# A minibinder for flavin-dependent thymidylate synthase

A phenylalanine presents its aromatic ring from a helix of flavin-dependent thymidylate synthase from Tropheryma whipplei. Leucines, a glycine and charged residues share that helix, and a loop runs nearby. This surface is the target for a minibinder of 73 residues.

Target sequence: MFFVMDPVFLSEITVELVKHSASDSDVVFSARVSTLGSFVAVTDCLSNRDIGLITFLMRERHGSPFEHSHMTFRISAPIFVFREFMRHRIASYNEESGRYKNLDPVFYIPDEKRKLVQIGAPGAYKFEEGTSEQYGLLIEEMKELSLAAYDTYKRLLACGIAREVARMILPLNLYSTMYVTINARSLMNFLSVRTSRANSAFHSYPQREIELCADRIEEIWKGLMPETHAAFEKQGRVAP

Starting binder: SEYKYKKPSSDASEEEKYKQMKEFYDKKQEIMEDDDYSDEDKKEALESFDKMLDYFFGDGDNDEDEEFPLPKK

Computed backbone of the complex, before any changes:
Amino acid sequence: MFFVMDPVFLSEITVELVKHSASDSDVVFSARVSTLGSFVAVTDCLSNRDIGLITFLMRERHGSPFEHSHMTFRISAPIFVFREFMRHRIASYNEESGRYKNLDPVFYIPDEKRKLVQIGAPGAYKFEEGTSEQYGLLIEEMKELSLAAYDTYKRLLACGIAREVARMILPLNLYSTMYVTINARSLMNFLSVRTSRANSAFHSYPQREIELCADRIEEIWKGLMPETHAAFEKQGRVAP
Amino acid sequence: SEYKYKKPSSDASEEEKYKQMKEFYDKKQEIMEDDDYSDEDKKEALESFDKMLDYFFGDGDNDEDEEFPLPKK
């Protein structure tokens, strides 16, 4: 008996913190342990000296103290987002396997506010809203092809074709789940490339869907390491 | 012998303060990574850096004559 879930079309990308060992105190501890070689008390309360040390290390681009804070995220997003995400090599990734279970018919469609039209020249590209006709065409075609691909996937499985072969015909907007373990320094490199803010020292042009992931990750990280995040902001969102 | 870093005046720009902190930090790291320095020299370097951090970030005691010593070889 094959899976009978009705196809689902979503515009939402979700990020959940699974576990972490990350705090501003860990940055202070890491910076002091390597230099002191002696007992250093770790507390939940940061002194002005501690905050100053984090700020100094960030400004002077001393990255190693930030490499000892780790976070694991579970991300639900379309496959094309994970292809962009995995370009960030200093992280550990485990993606949901389509080799050992049937894939659910959950597909990404952009919401109406997603800018669809790229204009400009190399080095100066920007996105603008599409017309209602452009959006309607995009959604109609994406839904039609996603449904047809999933029907074919089910037929191939019913004929006894292996999951890893049958999945080859599924589109890139299919949702999957990925676990990412990343340290705070690597996270700051990711955020500097995959977000853009008015105070960013360098301009980036992330694809909107991975930017949505990055925005959600940043909010979680800010809650875990608020002084480190504040220092990152002060330095123009440049990783140490 | 030792290096003696004088604290900048309270009127120093933020850039000048960070430049001086960087120069101090770099010399401190050289000391910490060099096995020819004694454990006592390395401890003195760490204590001096903590004093510098307290001066810049620890609510601003403005002692113009305070120095932050670092040992020389």

The binder approaches with two helices. Tyr18, Met21 and Tyr25 of helix 1 and Phe49 of helix 2 gather around the ring, target Phe56. Binder Asp50 and Asp54 form salt bridges with target Arg49, while binder Met32 and Leu46 rest on target Thr35 in the loop.

All structures and changes in binding described here come from computation, not experiment. Each design is made from the reference, the best binder so far, and is compared with it. Mutations always refer to the binder.

## Contacts along the target helix

The first design carries K22H/F57H. In the reference, Lys22 of helix 1 lies against target Glu60, and Phe57 of helix 2 covers target Gly52. All told, this variant is predicted to bind much more weakly. It has no reliable placement on the target, and the loss cannot be divided between the two histidines.

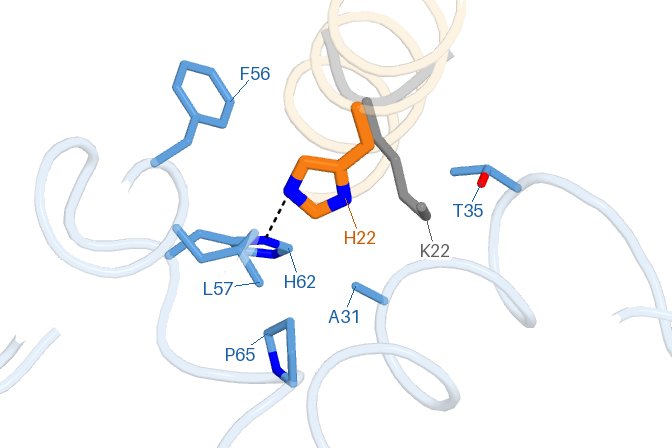
K22H near target Phe56, Leu57 and His62, with the earlier binder overlaid on the new pose, the old side chain gray, the new one orange and target residues blue. The close-ups each come from a single predicted structure, whose polar contacts are dashed; some don't hold up in repeat predictions, and the text doesn't count them.

Y25F/Q29S/L53A alters binder Tyr25, which touches target Phe56 and His62, binder Gln29, which has no steady partner, and binder Leu53, which meets Arg49 and the target's own Leu53. Under these mutations, modelled binding is far worse, and no pose can be trusted. Losing the tyrosine hydroxyl or the leucine's nonpolar bulk could be responsible, but neither is tested alone.

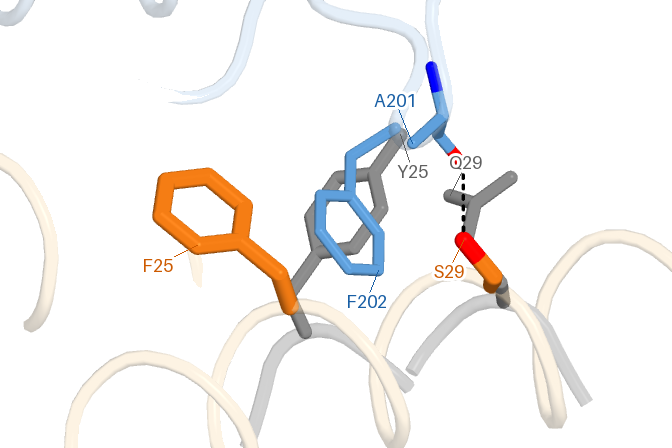
Y25F/Q29S with target Ala201 and Phe202, the earlier binder overlaid on the new pose.

Y25Q/K28G/M32L stays within helix 1, changing the same tyrosine, Lys28, which has no lasting target contact, and Met32, which rests on target Thr35. The predicted consequence for complex formation is a large loss, with the binder's position uncertain. Glutamine removes an aromatic face and glycine tends to destabilize helices, so both packing and folding may suffer.

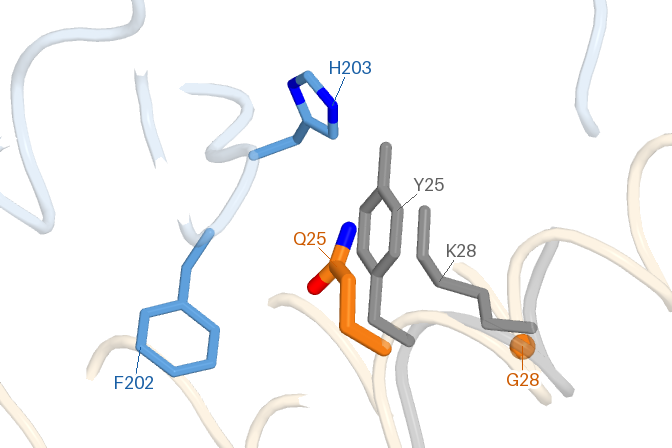
Y25Q/K28G with target Phe202 and His203, the earlier binder overlaid on the new pose.

Y25L/L53Y/F57H replaces the side chains that face target Phe56, Leu53 and Gly52, respectively. Following these mutations, computed binding is greatly reduced, and no dependable complex emerges. A plausible reading is that this surface requires particular shapes as well as nonpolar character.

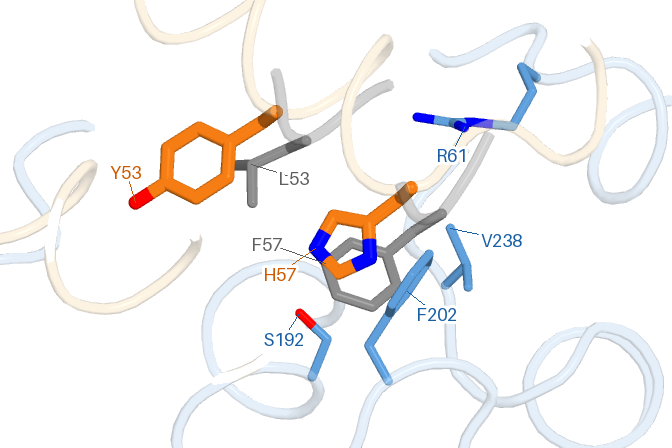
L53Y/F57H with target Arg61, Ser192, Phe202 and Val238, the earlier binder overlaid on the new pose.

F57Y adds just a hydroxyl to the ring over target Gly52. For this variant, the expected strength of binding shrinks sharply, and the pose becomes unreliable. Because glycine has no side chain, a ring can lie close against the helix there. Such a fit may leave no room for a hydroxyl, or bury it without a hydrogen-bond partner.

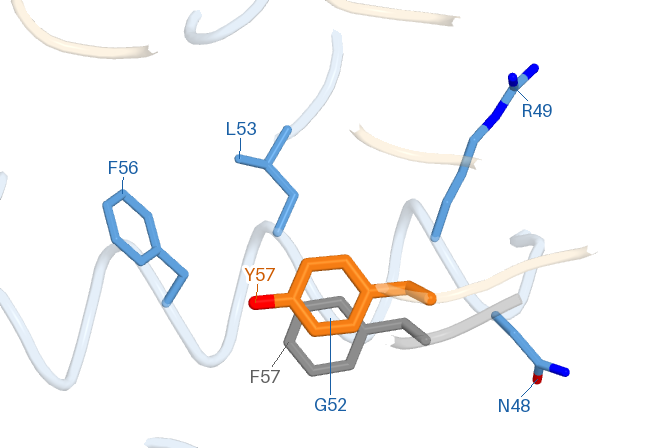
F57Y among target Asn48, Arg49, Gly52, Leu53 and Phe56.

Y18D changes the helix 1 tyrosine that leans on target Phe56 and Arg59. The variant is predicted to bind more weakly, and its placement is uncertain. Aspartate could in principle pair with arginine, but its short, charged side chain probably cannot replace the ring's broad contact.

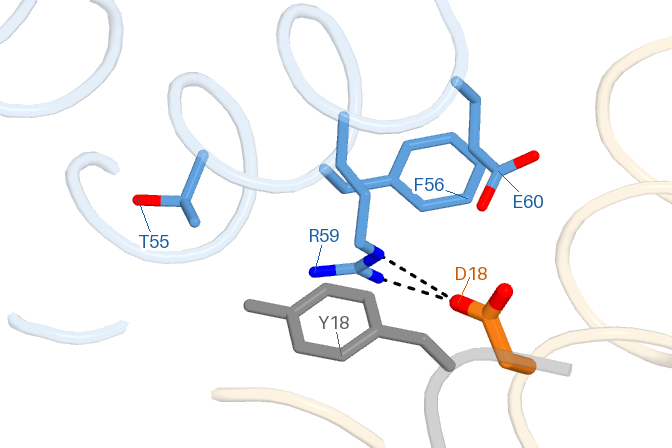
Y18D beside target Thr55, Phe56, Arg59 and Glu60.

L53Q/D54E/F57D changes the face of helix 2, where binder Leu53 meets target Arg49 and Leu53, binder Asp54 pairs with that arginine, and binder Phe57 covers the glycine. Under these mutations, computed binding is far worse, with no settled pose. Glutamate preserves the charge, so the likelier cause is the exchange of two nonpolar side chains for groups that are costly to remove from water.

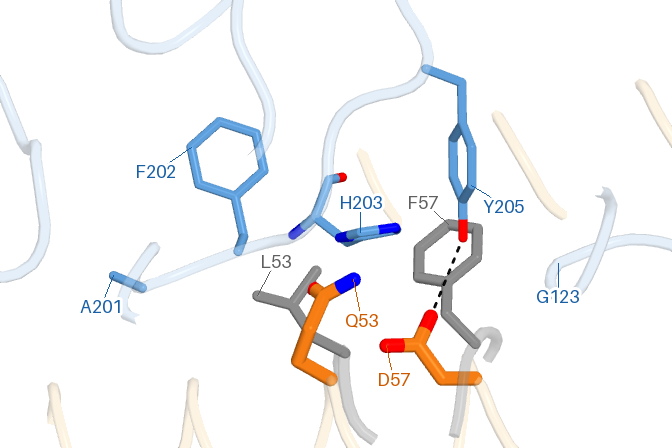
L53Q/F57D with target Phe202, His203 and Tyr205, the earlier binder overlaid on the new pose.

E15D/Y18D again replaces the tyrosine beside target Phe56 and also shortens Glu15 of helix 1, which only grazes target Arg59. The modelled result is a loss of binding, and the contacts cannot be read reliably. Y18D alone behaves similarly and may be explanation enough.

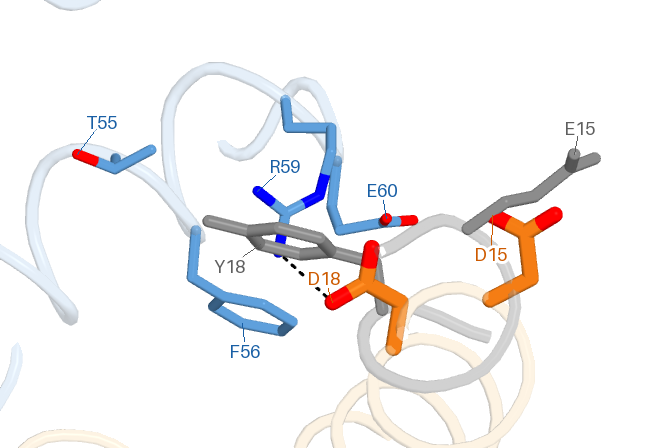
E15D/Y18D beside target Thr55, Phe56, Arg59 and Glu60.

Y25H/F57N substitutes the ring against target Phe56 and His62 and the ring over target Gly52. Following this pair, predicted binding is greatly reduced, and the binder lacks a well-defined position. Both replacements are smaller and more polar, which probably weakens hydrophobic packing.

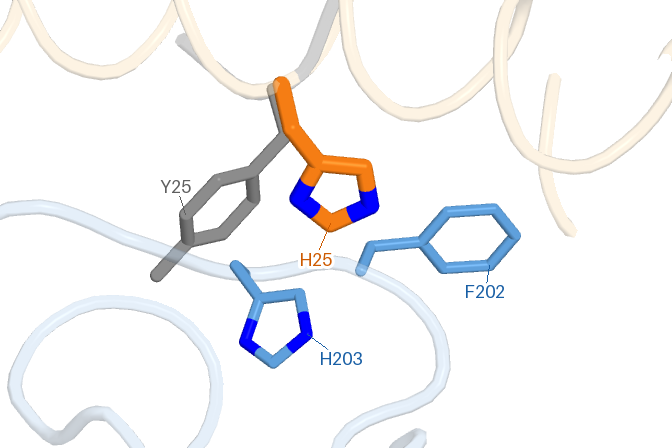
Y25H with target Phe202 and His203, the earlier binder overlaid on the new pose.

F57S puts a small side chain in place of the ring on target Gly52. The computed strength of binding falls steeply, again without a trustworthy pose. Since serine and tyrosine each fare badly alone, the position appears to need a side chain that is both sizeable and nonpolar. The starting binder remains the reference.

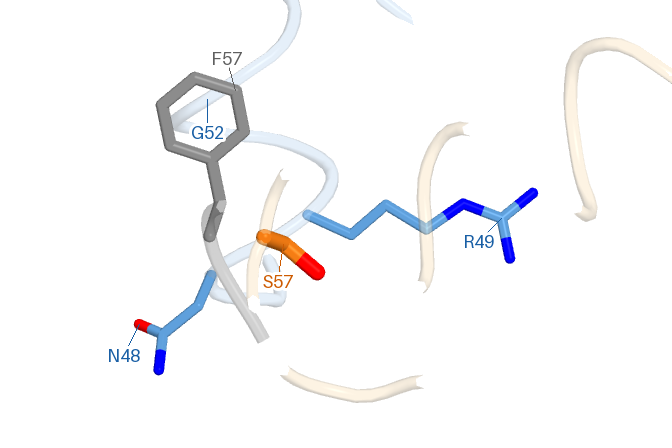
F57S beside target Asn48, Arg49 and Gly52.

## Helix 1 and the target loops

K22D/K28Y reverses the charge of the residue against target Glu60 and replaces a helix 1 lysine that has no steady partner. All told, the variant is predicted to bind more strongly, and it becomes the reference. Binder Asp22 hydrogen-bonds to target His62, although it sits close to the like charge of Glu60. Binder Tyr28 hydrogen-bonds to the backbone of target Arg32, and binder Leu46 and Phe49 now pack against that arginine. These contacts may outweigh the repulsion, but this design cannot assign the gain to either mutation.

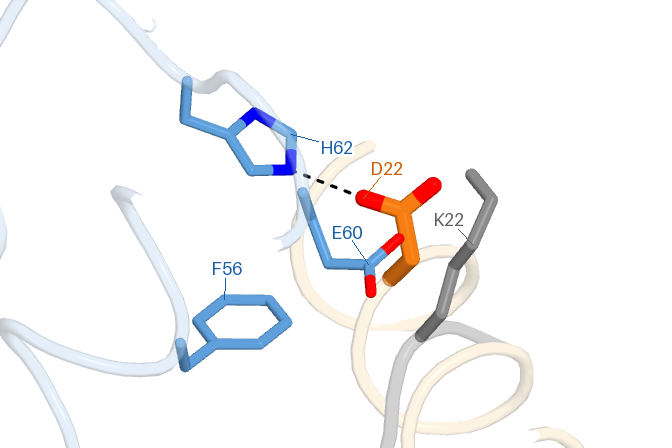
K22D beside target Phe56, Glu60 and His62.

K42V replaces a helix 2 lysine that brushes target Thr35 and Leu36. Under K42V, modelled binding is worse. The valine only skims target Ser34 and Leu36. Elsewhere, binder Asp22 gains contact with target Phe56, and binder Tyr28 and Met32 gain hydrogen bonds to the backbones of target Ala31 and Thr35. The contacts do not explain the decline.

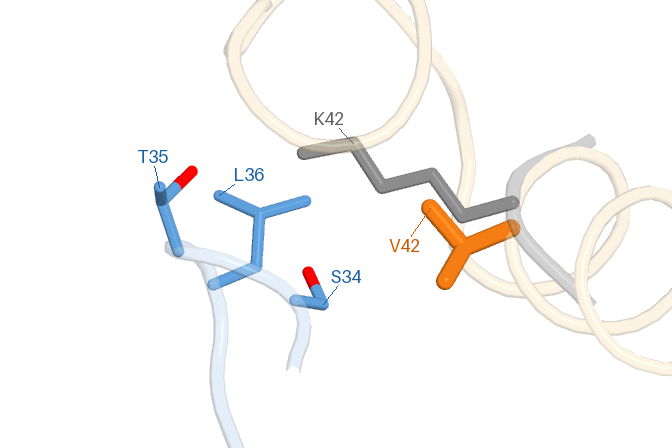
K42V beside target Ser34, Thr35 and Leu36.

Y18D is now made in the reference carrying K22D/K28Y, again removing the ring from target Phe56 and Arg59. The predicted consequence is a large loss. The binder adopts a different pose, in which its Asp18 forms a salt bridge with target Arg49. The ring probably helps hold the original orientation, and a new ion pair need not signal a better interface.

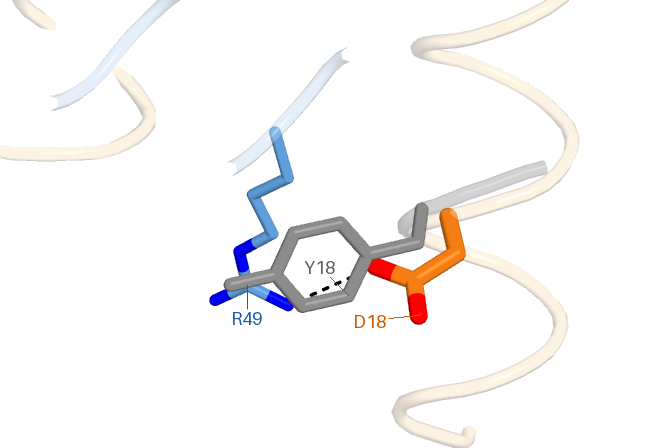
Y18D with target Arg49, the earlier binder overlaid on the new pose.

S10K/E33L/K42V changes Ser10 in a binder loop and Glu33 in helix 1, neither in steady contact with the target, together with the lysine near target Thr35 and Leu36. Following these mutations, computed binding is slightly enhanced, and all three enter the reference. Binder Lys10 has no lasting partner, but Leu33 packs against target Thr35 and Val42 against target Ser34. Binder Met32 gains a backbone-to-backbone hydrogen bond with Thr35, and the bond from binder Tyr28 shifts from the backbone of target Arg32 to that of Ala31. Since K42V alone is unfavorable, the leucine is a plausible source of the gain, though it is never isolated.

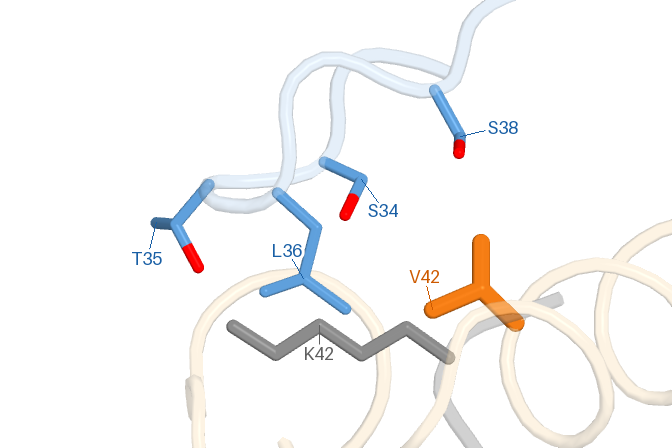
K42V beside target Ser34, Thr35, Leu36 and Ser38.

D22K restores the original lysine where aspartate touches target Glu60 and bonds to His62. For this variant, the expected strength of binding shrinks greatly, and no reliable pose remains. The histidine bond may therefore matter more than an opposite charge beside the glutamate. The starting binder holds its pose with lysine here, so the effect seems to depend on the surrounding sequence.

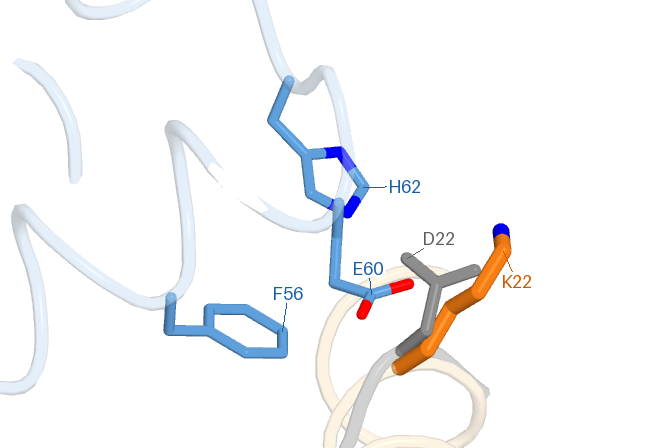
D22K beside target Phe56, Glu60 and His62.

Q20F replaces a helix 1 glutamine with no steady target contact. The variant is predicted to bind more strongly and becomes the reference. Binder Phe20 has no steady target contact either, so the interface offers no direct explanation. The ring might stabilize the binder's own fold, but that is conjecture.

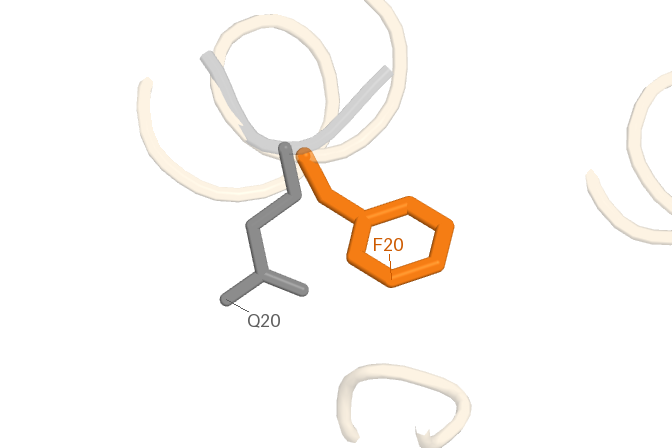
Q20F on the binder, with no target residue near enough to be drawn.

Y28D changes the helix 1 tyrosine that bonds to the backbone of target Ala31. Under Y28D, modelled binding is far worse, and the reference stands. Binder Asp28 finds no stable partner. Binder Met32 and Val42 now touch target Val33, but Met32 loses its contacts with target Ser34 and Thr35, and binder Leu33 also leaves Thr35. The tyrosine's length and hydroxyl probably help keep this end of the helix aligned with the loop.

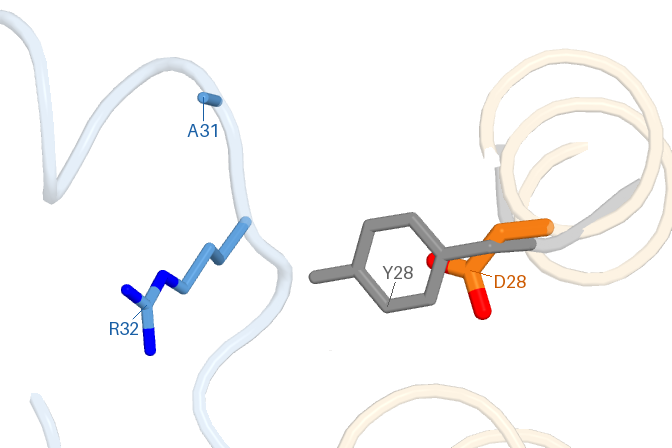
Y28D beside target Ala31 and Arg32.

## The interface as a whole

The best design carries S10K/Q20F/K22D/K28Y/E33L/K42V. It is predicted to bind far better than the starting binder, and its interface is modelled with confidence.

Final binder: SEYKYKKPSKDASEEEKYKFMDEFYDKYQEIMLDDDYSDEDVKEALESFDKMLDYFFGDGDNDEDEEFPLPKK

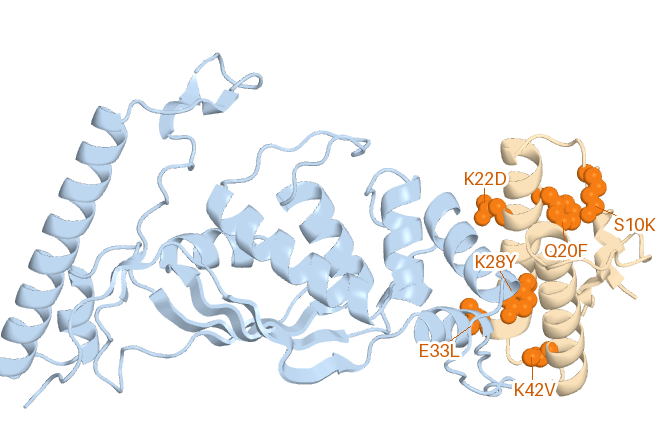
The final complex, with the target pale blue, the binder pale orange and side chains that differ from the start shown as orange spheres.

The predictions favor a nonpolar face against the target helix. Binder Tyr18, Met21 and Tyr25 surround target Phe56, binder Phe49 and Leu53 meet target Leu53, and binder Phe57 covers target Gly52. Single mutations support the rings at binder positions 18 and 57, whereas positions 25 and 53 are tested only in combinations.

Polar contacts border this face. The models favor aspartate at binder position 22 for target His62, and tyrosine at position 28 to reach the backbone of target Ala31. Binder Asp50 pairs with target Arg32 and Arg49, Asp54 also pairs with Arg49, and Asp59 hydrogen-bonds to target Asn48, although none of these three aspartates is varied alone.

Along the loop, binder Met32 and Leu33 engage target Ser34 and Thr35, while binder Asp39, Val42, Lys43 and Leu46 cluster on target Phe39. The valine is favored only together with S10K/E33L, and binder Phe20 helps without a steady contact. Above all, the predictions argue against replacing the interface rings with small polar residues, adding a hydroxyl to binder Phe57, or choosing lysine at binder position 22 merely because a glutamate lies opposite.